The target is a sensory transduction regulator from Ekhidna, possibly a single domain of the full protein. The site addressed by the binder, a nanobody, lies mostly on beta strands, with contributions from nearby loops and a helix.

Target sequence: MNYRKFSQNFAKEIGGEFREYDDTQSVIIVPLKDGRFQTVTGHIVEHSGYKREVVHLKSKVCKLTYDIPYLDCLEASKEYPYTKFIVEDGFLKVEAINFLVNLKDKMVKEMILEIAQHADDWELKITGKDIH

Starting nanobody: QWQLVESGGGLVQAGGSLRLSCTASGFDFSDAFMGWYRQTAGNEREWVAFIYTNGSTKYADSVKGRFTISRDNAKNTVYLQMNSLKPEDTAVYYCAALDARSGSRSWGQGTPVTVSS

Predicted complex (target, then binder):
């Protein structure tokens, strides 16, 4: 699939926005319930082991300075078809990865929406407030 | 860390107008997706209007044609022009910002608007 073209069209479809920051990194602003929004970053990079392009879809949950319930996060990851928790650059984030050649439109839509919703939900759970 | 300060609220007669302002500091305003929300006592916050980073706007059905959201990136300010005000528009109005790049979100403290009959 052409991820840039798909993302531009999908952002319009869901009433969000698409932003591109460089050749490999972009953001979709995803509308959520009750007028809230969440960002989902897309980053395309070649996987060093498989030598194939992957898409990393990520959304920020909170800073690691919060008291993070890591075991609860690991348990929750078992129930999400696409989404897992990661620690990166001083943040707890949620992520989905797949090979670019394997992606279908329906799958990417589900991945983006799932990531956005879980990032928003878990930030509230961990920080106790909507601090976006 | 950024901050949002609302102003322009007050008491107005039905049919009147007010302009709310929200000034942001501590971030790149050109990356900000800005919105207005309102809340009455005992109810959840209600979305009113959004303005996207590209300047596009979206409105709740209850305010279409009466309210206009706009932005001035040079002043780091978003506005809500409220015309043809009705008593049901009485609420505390909140400004919200989403930094499109970082995903960080902030709320203002609110500015009360009262529309009398």
């Amino acid at each position: 699939m052409n991820y840039r073209k798909f993302s531009q069209n999908f952002a319009k479809e869901i009433g969000g926005e698409f932003r591109e920051y460089d050749d490999t990194q972009s953001v979709i602003i995803v509308p959520l319930k009750d007028g809230r929004f969440q960002t989902v970053t897309g980053h395309i990079v070649e996987h060093s082991g498989y030598k194939r392009e992957v898409v990393h879809l990520k959304s920020k949950v909170c800073k690691l300075t919060y008291d993070i319930p890591y075991l609860d996060c690991l348990e929750a990851s078992k129930e999400y078809p696409y989404t897992k928790f990661i620690v990166e650059d001083g943040f707890l984030k949620v992520e989905a990865i797949n090979f670019l050649v394997n992606l279908k439109d329906k799958m990417v839509k589900e991945m983006i929406l799932e990531i956005a919703q879980h990032a928003d939900d878990w930030e509230l759970k961990i920080t106790g407030k909507d601090i976006h | 860390q950024w901050q949002l300060v609302e102003s322009g609220g007050g008491l107005v007669q039905a049919g009147g107008s007010l302009r709310l302002s929200c000034t942001a500091s501590g971030f790149d305003f050109s990356d900000a997706f800005m919105g207005w929300y309102r809340q009455t006592a005992g109810n959840e916050r209600e979305w009113v209007a959004f303005i996207y980073t590209n300047g596009s706007t979206k409105y709740a059905d209850s305010v279409k044609g009466r309210f206009t959201i706009s932005r001035d990136n040079a002043k780091n300010t978003v506005y809500l022009q409220m015309n043809s005000l009705k008593p049901e528009d009485t609420a505390v109005y909140y400004c919200a910002a989403l930094d499109a790049r970082s995903g960080s979100r902030s709320w203002g403290q609110g500015t009360p608007v009262t529309v009398s009959s």

Nothing was measured at the bench: all structures and effects on binding were computed. Residues are numbered sequentially along each chain, without an antibody numbering scheme.

In the starting model, the binder's F33, F50 and L98 gathered around target F37. CDR2 lay against target G15 to E17, binder D31 formed a salt bridge with target R19, and CDR3 reached target Y21, I29 and K60. Each step made one mutation in the parent, meaning the best design up to that point.

The first step, Y52S in CDR2, was predicted to be roughly neutral for binding. The tyrosine had rested along target G15, G16 and E17 and hydrogen-bonded to the G15 backbone. Serine bonded to E17 instead, but the pose shifted, costing the backbone hydrogen bonds from binder T53 and N54 to E17 and the bond from binder Y37 to target G35. The contacts did not explain why these losses mattered so little. Y52 was kept.

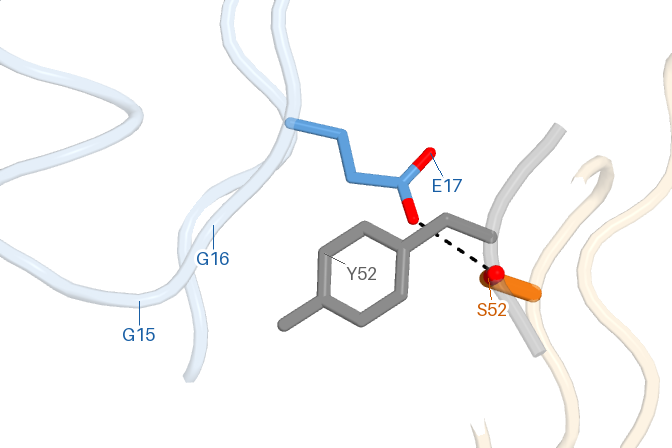
Y52S beside target G15, G16 and E17, with the old side chain in gray, the new one in orange and target residues in blue. Only one of the repeated predictions is pictured each time, with dashes for its possible hydrogen bonds; the text counts only contacts that most of the models share.

According to the model, R105S in CDR3 probably lowered affinity for the target. Arginine had hydrogen-bonded to the backbone of target F37 and leaned against H132. A serine is likely too short to do either, although the variant could not be placed reliably enough to confirm this. The parent stayed as it was.

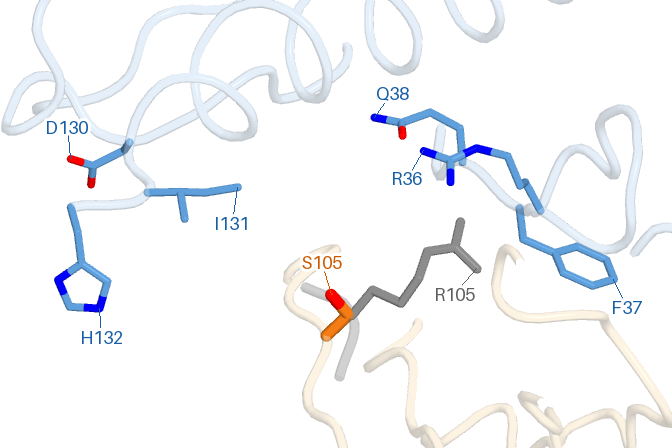
R105S with target R36, F37, Q38 and D130 to H132.

With A97H swapped in at the base of CDR3, the nanobody ended up a far weaker predicted binder. Alanine had made no consistent contact with the target, and the variant had no trustworthy pose, so contacts could not account for the drop. One possibility is that the bulky ring disturbed the packing that supports the loop. Alanine was retained.

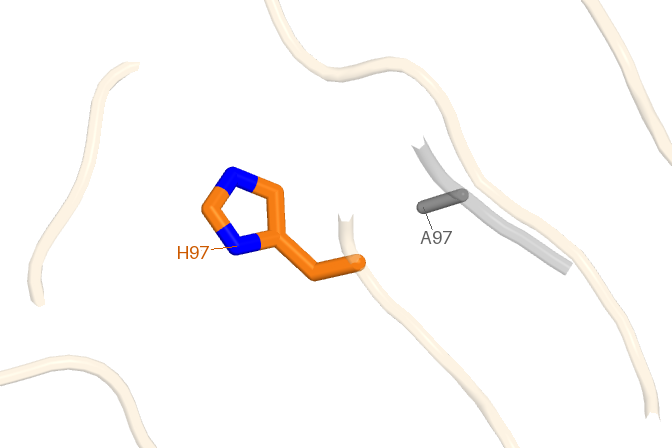
A97H, with no target residue near enough to be drawn.

The computed effect of R101Y, also in CDR3, was strongly unfavorable. Arginine had lain against the ring of target Y21, an arrangement that can benefit from attraction between a cation and an aromatic face. Tyrosine would give up that attraction, but its binding geometry remained uncertain, leaving this explanation tentative. The mutation was dropped.

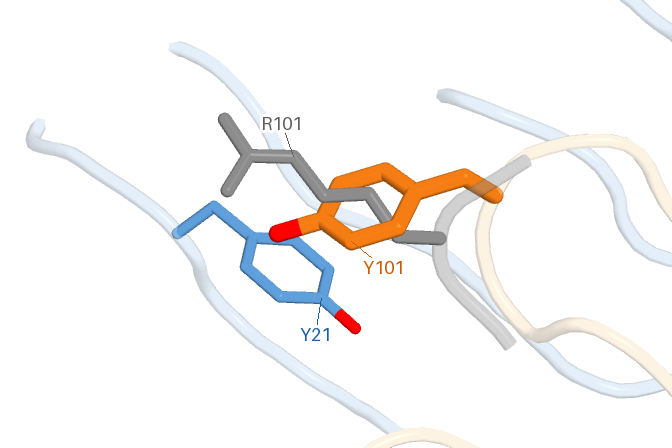
R101Y near target Y21, with the variant laid onto the parent's pose.

F33L in CDR1 improved predicted affinity for the target. Phenylalanine had contacted target F37, while leucine touched both F37 and I29. Nearby, binder Y52 traded its packing against target G15 for contact with F37. The smaller, still hydrophobic side chain may have let the surrounding residues settle more comfortably around that ring. The F33L design became the parent.

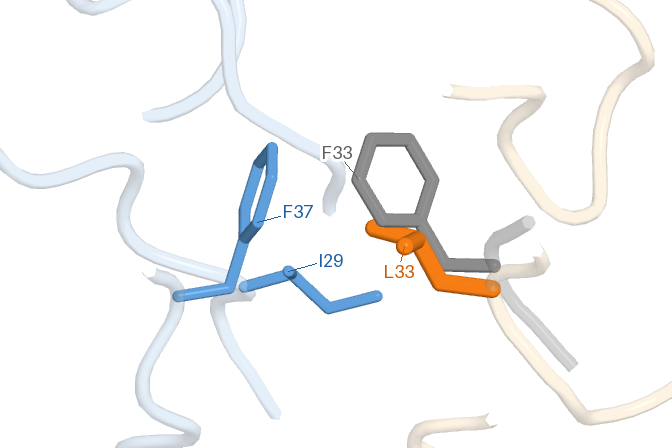
F33L next to target I29 and F37.

The next step examined G103N in CDR3, and modelled binding was diminished by it. Glycine had only grazed target T39, whereas asparagine pressed against it and hydrogen-bonded to Q38 and T39. In exchange, binder Y52 lost contact with target F37, binder L98 with T39, and binder R101 lost a backbone hydrogen bond to target Y21. Binder R105 gained a bond to Q38 but approached the positively charged target R36. The added hydrogen bonds apparently did not repay the disruption around them, and glycine stayed.

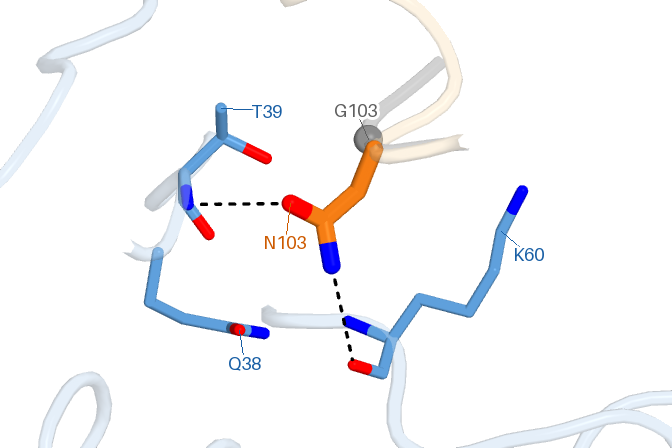
G103N among target Q38, T39 and K60.

Applied to the parent, F50Y in CDR2 made little difference to predicted binding. Phenylalanine had touched target G35 and F37, and tyrosine kept only the F37 contact. Farther away, binder R105 gained a hydrogen bond to target Q38 and lost a salt bridge to D120 that it made in the parent. The ring seemed to serve about equally well in either form, with no target partner for the added hydroxyl. F50 was left in place.

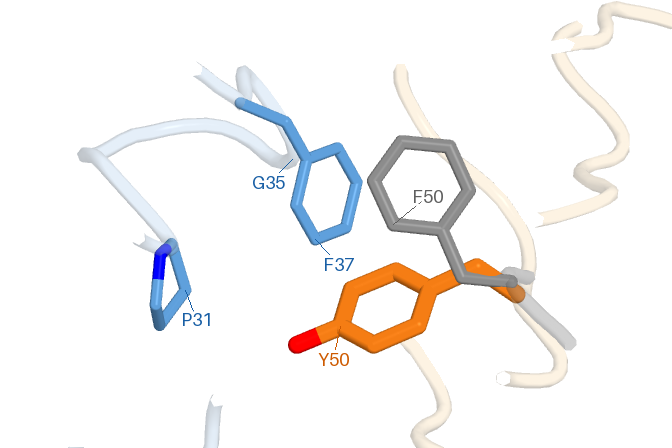
F50Y with target P31, G35 and F37.

Per the model, R105K in CDR3 probably boosted affinity. In this parent, arginine bonded to the backbone of target F37 and formed salt bridges with the helix residues D120 and E123. Lysine preserved those interactions, added a hydrogen bond to target Q38, and packed against I131 and H132 rather than E123. Its compact charged tip may have fitted among these partners more easily than arginine's broad one. R105K was carried forward with F33L.

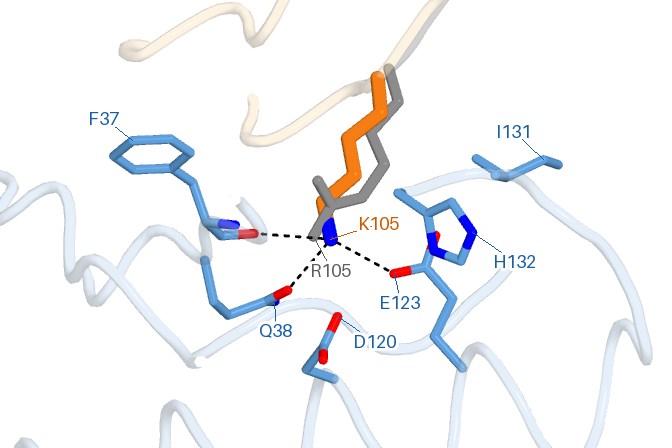
R105K among target F37, Q38, D120, E123, I131 and H132.

Putting T53D into CDR2 left a much weaker binder in the prediction. Threonine had nestled against target E17 and R19 and hydrogen-bonded to both. Aspartate formed a salt bridge with R19 but let go of E17, while binder D31 lost its own bridge to R19 and its contacts with target Y21. The new negative charge was plausibly repelled by E17 and competed with D31 for R19. A neutral hydroxyl can serve neighbors of opposite charge, and T53 remained.

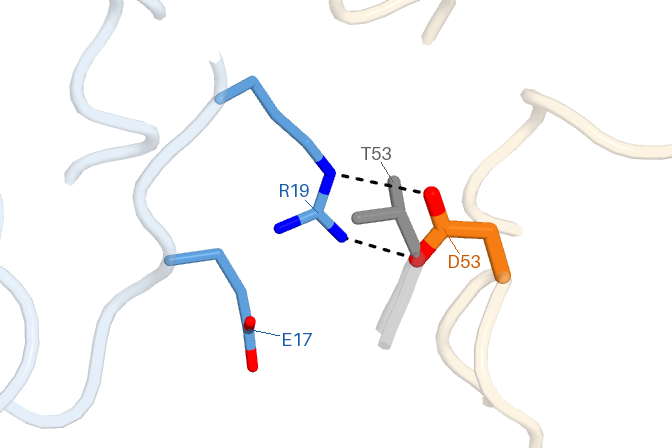
T53D facing target E17 and R19.

For L98E in CDR3, the calculated effect on binding was highly unfavorable. Leucine had sat against target F37 and T39. Glutamate still touched F37 and hydrogen-bonded to the side chain and backbone of T39, but binder Y37 and F50 lost their contacts with target G35, and binder D31 its bond to target Y21. Stripping water from a carboxylate is costly, which probably made it a poor fit for this hydrophobic patch. The parent kept its leucine.

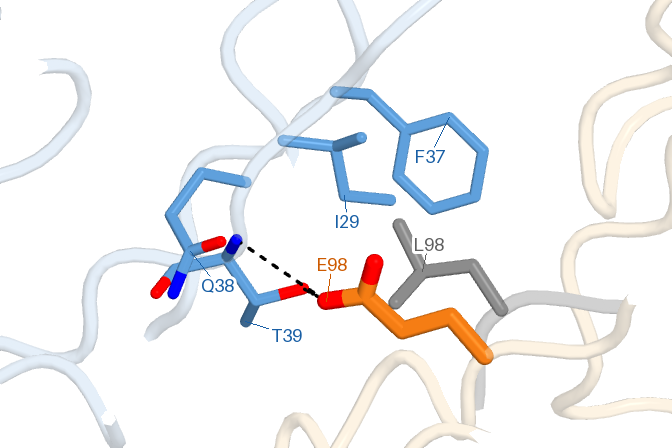
L98E with target I29, F37, Q38 and T39.

S104D in CDR3 raised the expected affinity. Serine had made only marginal contact with target K60, and aspartate turned this into a salt bridge, with no other contact changing. Unlike the aspartate at position 53, this one seemed to find a positive partner without displacing anything. The parent now carried F33L/S104D/R105K.

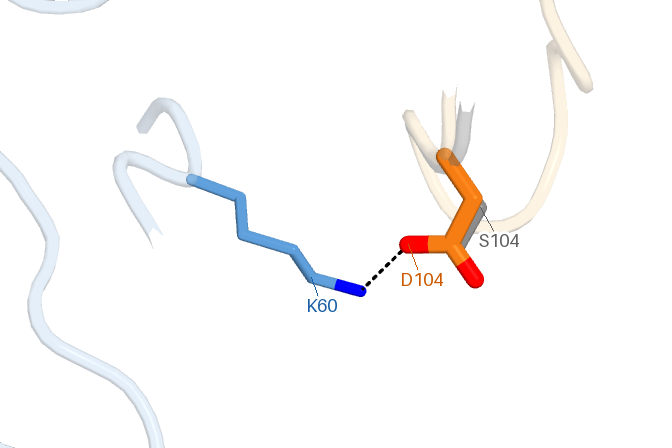
S104D beside target K60.

When L33W was examined in CDR1, predicted binding was reduced. Leucine touched target F37 in this parent, and tryptophan spread across G16, I29 and F37. Its neighbors rearranged: binder L98 gained contact with I29, but binder Y52 moved from F37 to target G15, binder W47 parted from target D34, and binder N54 lost its backbone bond to target E17. Together with the phenylalanine result, this suggested that large rings crowd the position. L33 was retained.

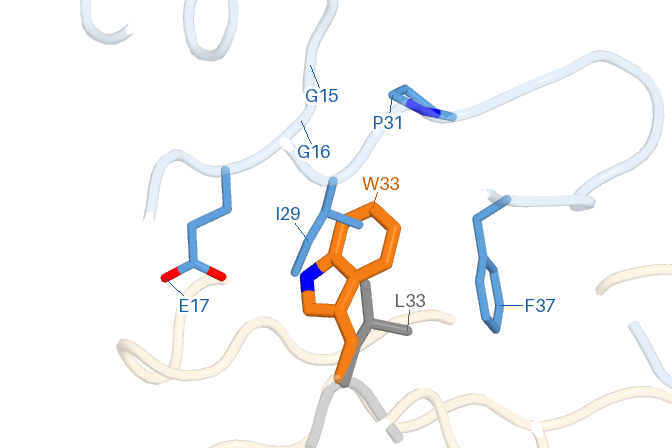
L33W with target G15 to E17, I29, P31 and F37.

Introduced into the parent's CDR3, K105H disfavored binding in the model. Lysine, despite lying near the like charge of target R36, had bridged to D120 and E123 and bonded to Q38 and the F37 backbone. Histidine kept only the backbone bond. Being shorter and mostly uncharged at neutral pH, it presumably could not engage the acidic pair, a limitation that serine would share. Lysine stayed.

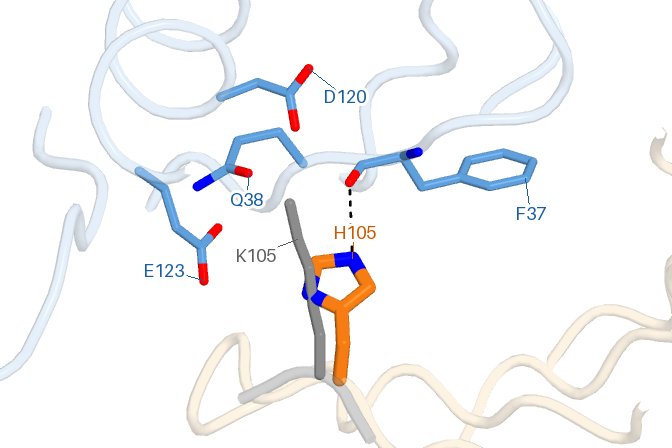
K105H near target F37, Q38, D120 and E123.

The model indicated that A100I in CDR3 probably lowered affinity sharply. Alanine had touched target I29, and isoleucine reached R19 as well. However, binder T53 no longer packed against R19, and binder D31 lost its hydrogen bond and packing with target Y21. The branched side chain appeared to intrude on an already well-fitted region, and it was not adopted.

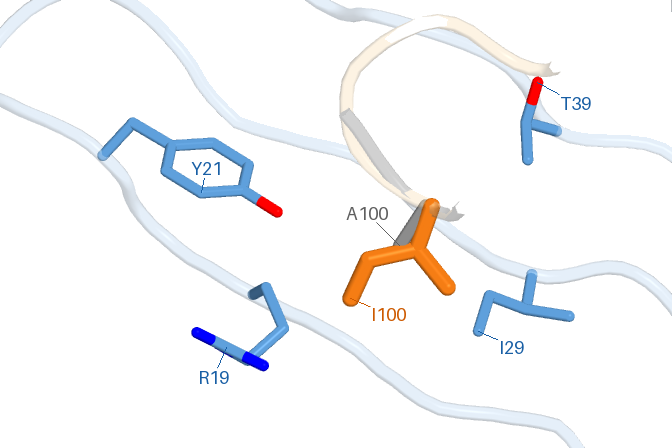
A100I among target R19, Y21, I29 and T39.

With R101Y swapped into CDR3 again, now on the F33L/S104D/R105K parent, the nanobody came out a weaker predicted binder. Arginine had contacted just target Y21. Tyrosine lay against both R19 and Y21 and hydrogen-bonded to R19 and the E20 backbone, yet binder D31 lost its hold on Y21. That loss, or the missing positive charge, may have outweighed the gains. The penalty was smaller than on the starting design, but arginine was preferred in both backgrounds.

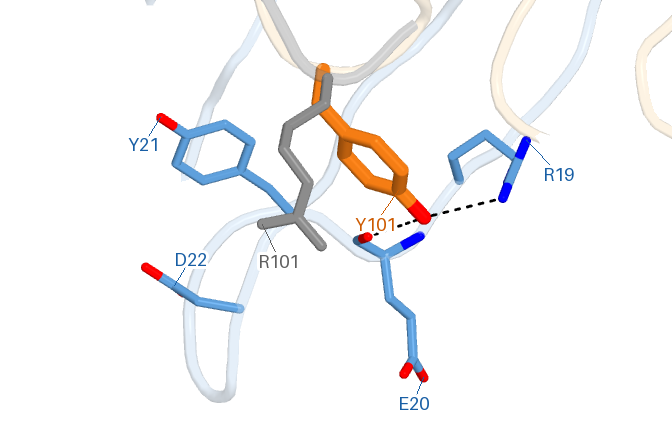
R101Y alongside target R19, E20, Y21 and D22.

The best design of the series was F33L/S104D/R105K. It ranked far above the start in predicted binding, and its interface was modelled with confidence.

Final nanobody: QWQLVESGGGLVQAGGSLRLSCTASGFDFSDALMGWYRQTAGNEREWVAFIYTNGSTKYADSVKGRFTISRDNAKNTVYLQMNSLKPEDTAVYYCAALDARSGDKSWGQGTPVTVSS

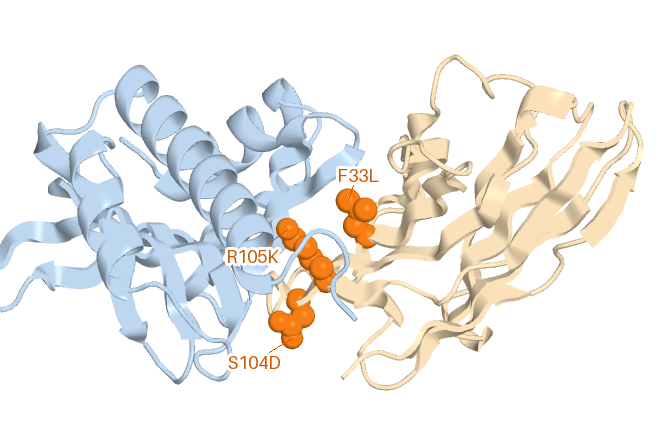
The whole final complex, with the target in pale blue, the binder in pale orange and the side chains of F33L/S104D/R105K as orange spheres.

For this target, the predictions favored a hydrophobic center around target F37, built from leucines at binder positions 33 and 98 and an aromatic ring, phenylalanine or tyrosine, at 50. The binder's framework residues Y37 and W47 met the adjoining loop at target G35, though neither was varied. Position 52 accepted either tyrosine or serine.

Around that center, the preferred side chains matched the local charge. Lysine at binder position 105 suited target D120 and E123, aspartate at 104 suited target K60, and a neutral threonine at 53 spanned target E17 and R19. Arginine was favored at 101, against target Y21. Binder D31 also looked worth protecting, since several lower-ranked variants lost its hydrogen bond to Y21, although no step tested it directly.

The predictions argued against extra bulk at binder positions 33, 97, 100 and 103, against acids at 53 and 98, and against removing the positive charge at 101 or 105. New contacts tended to be favored when they left the surrounding interactions largely intact.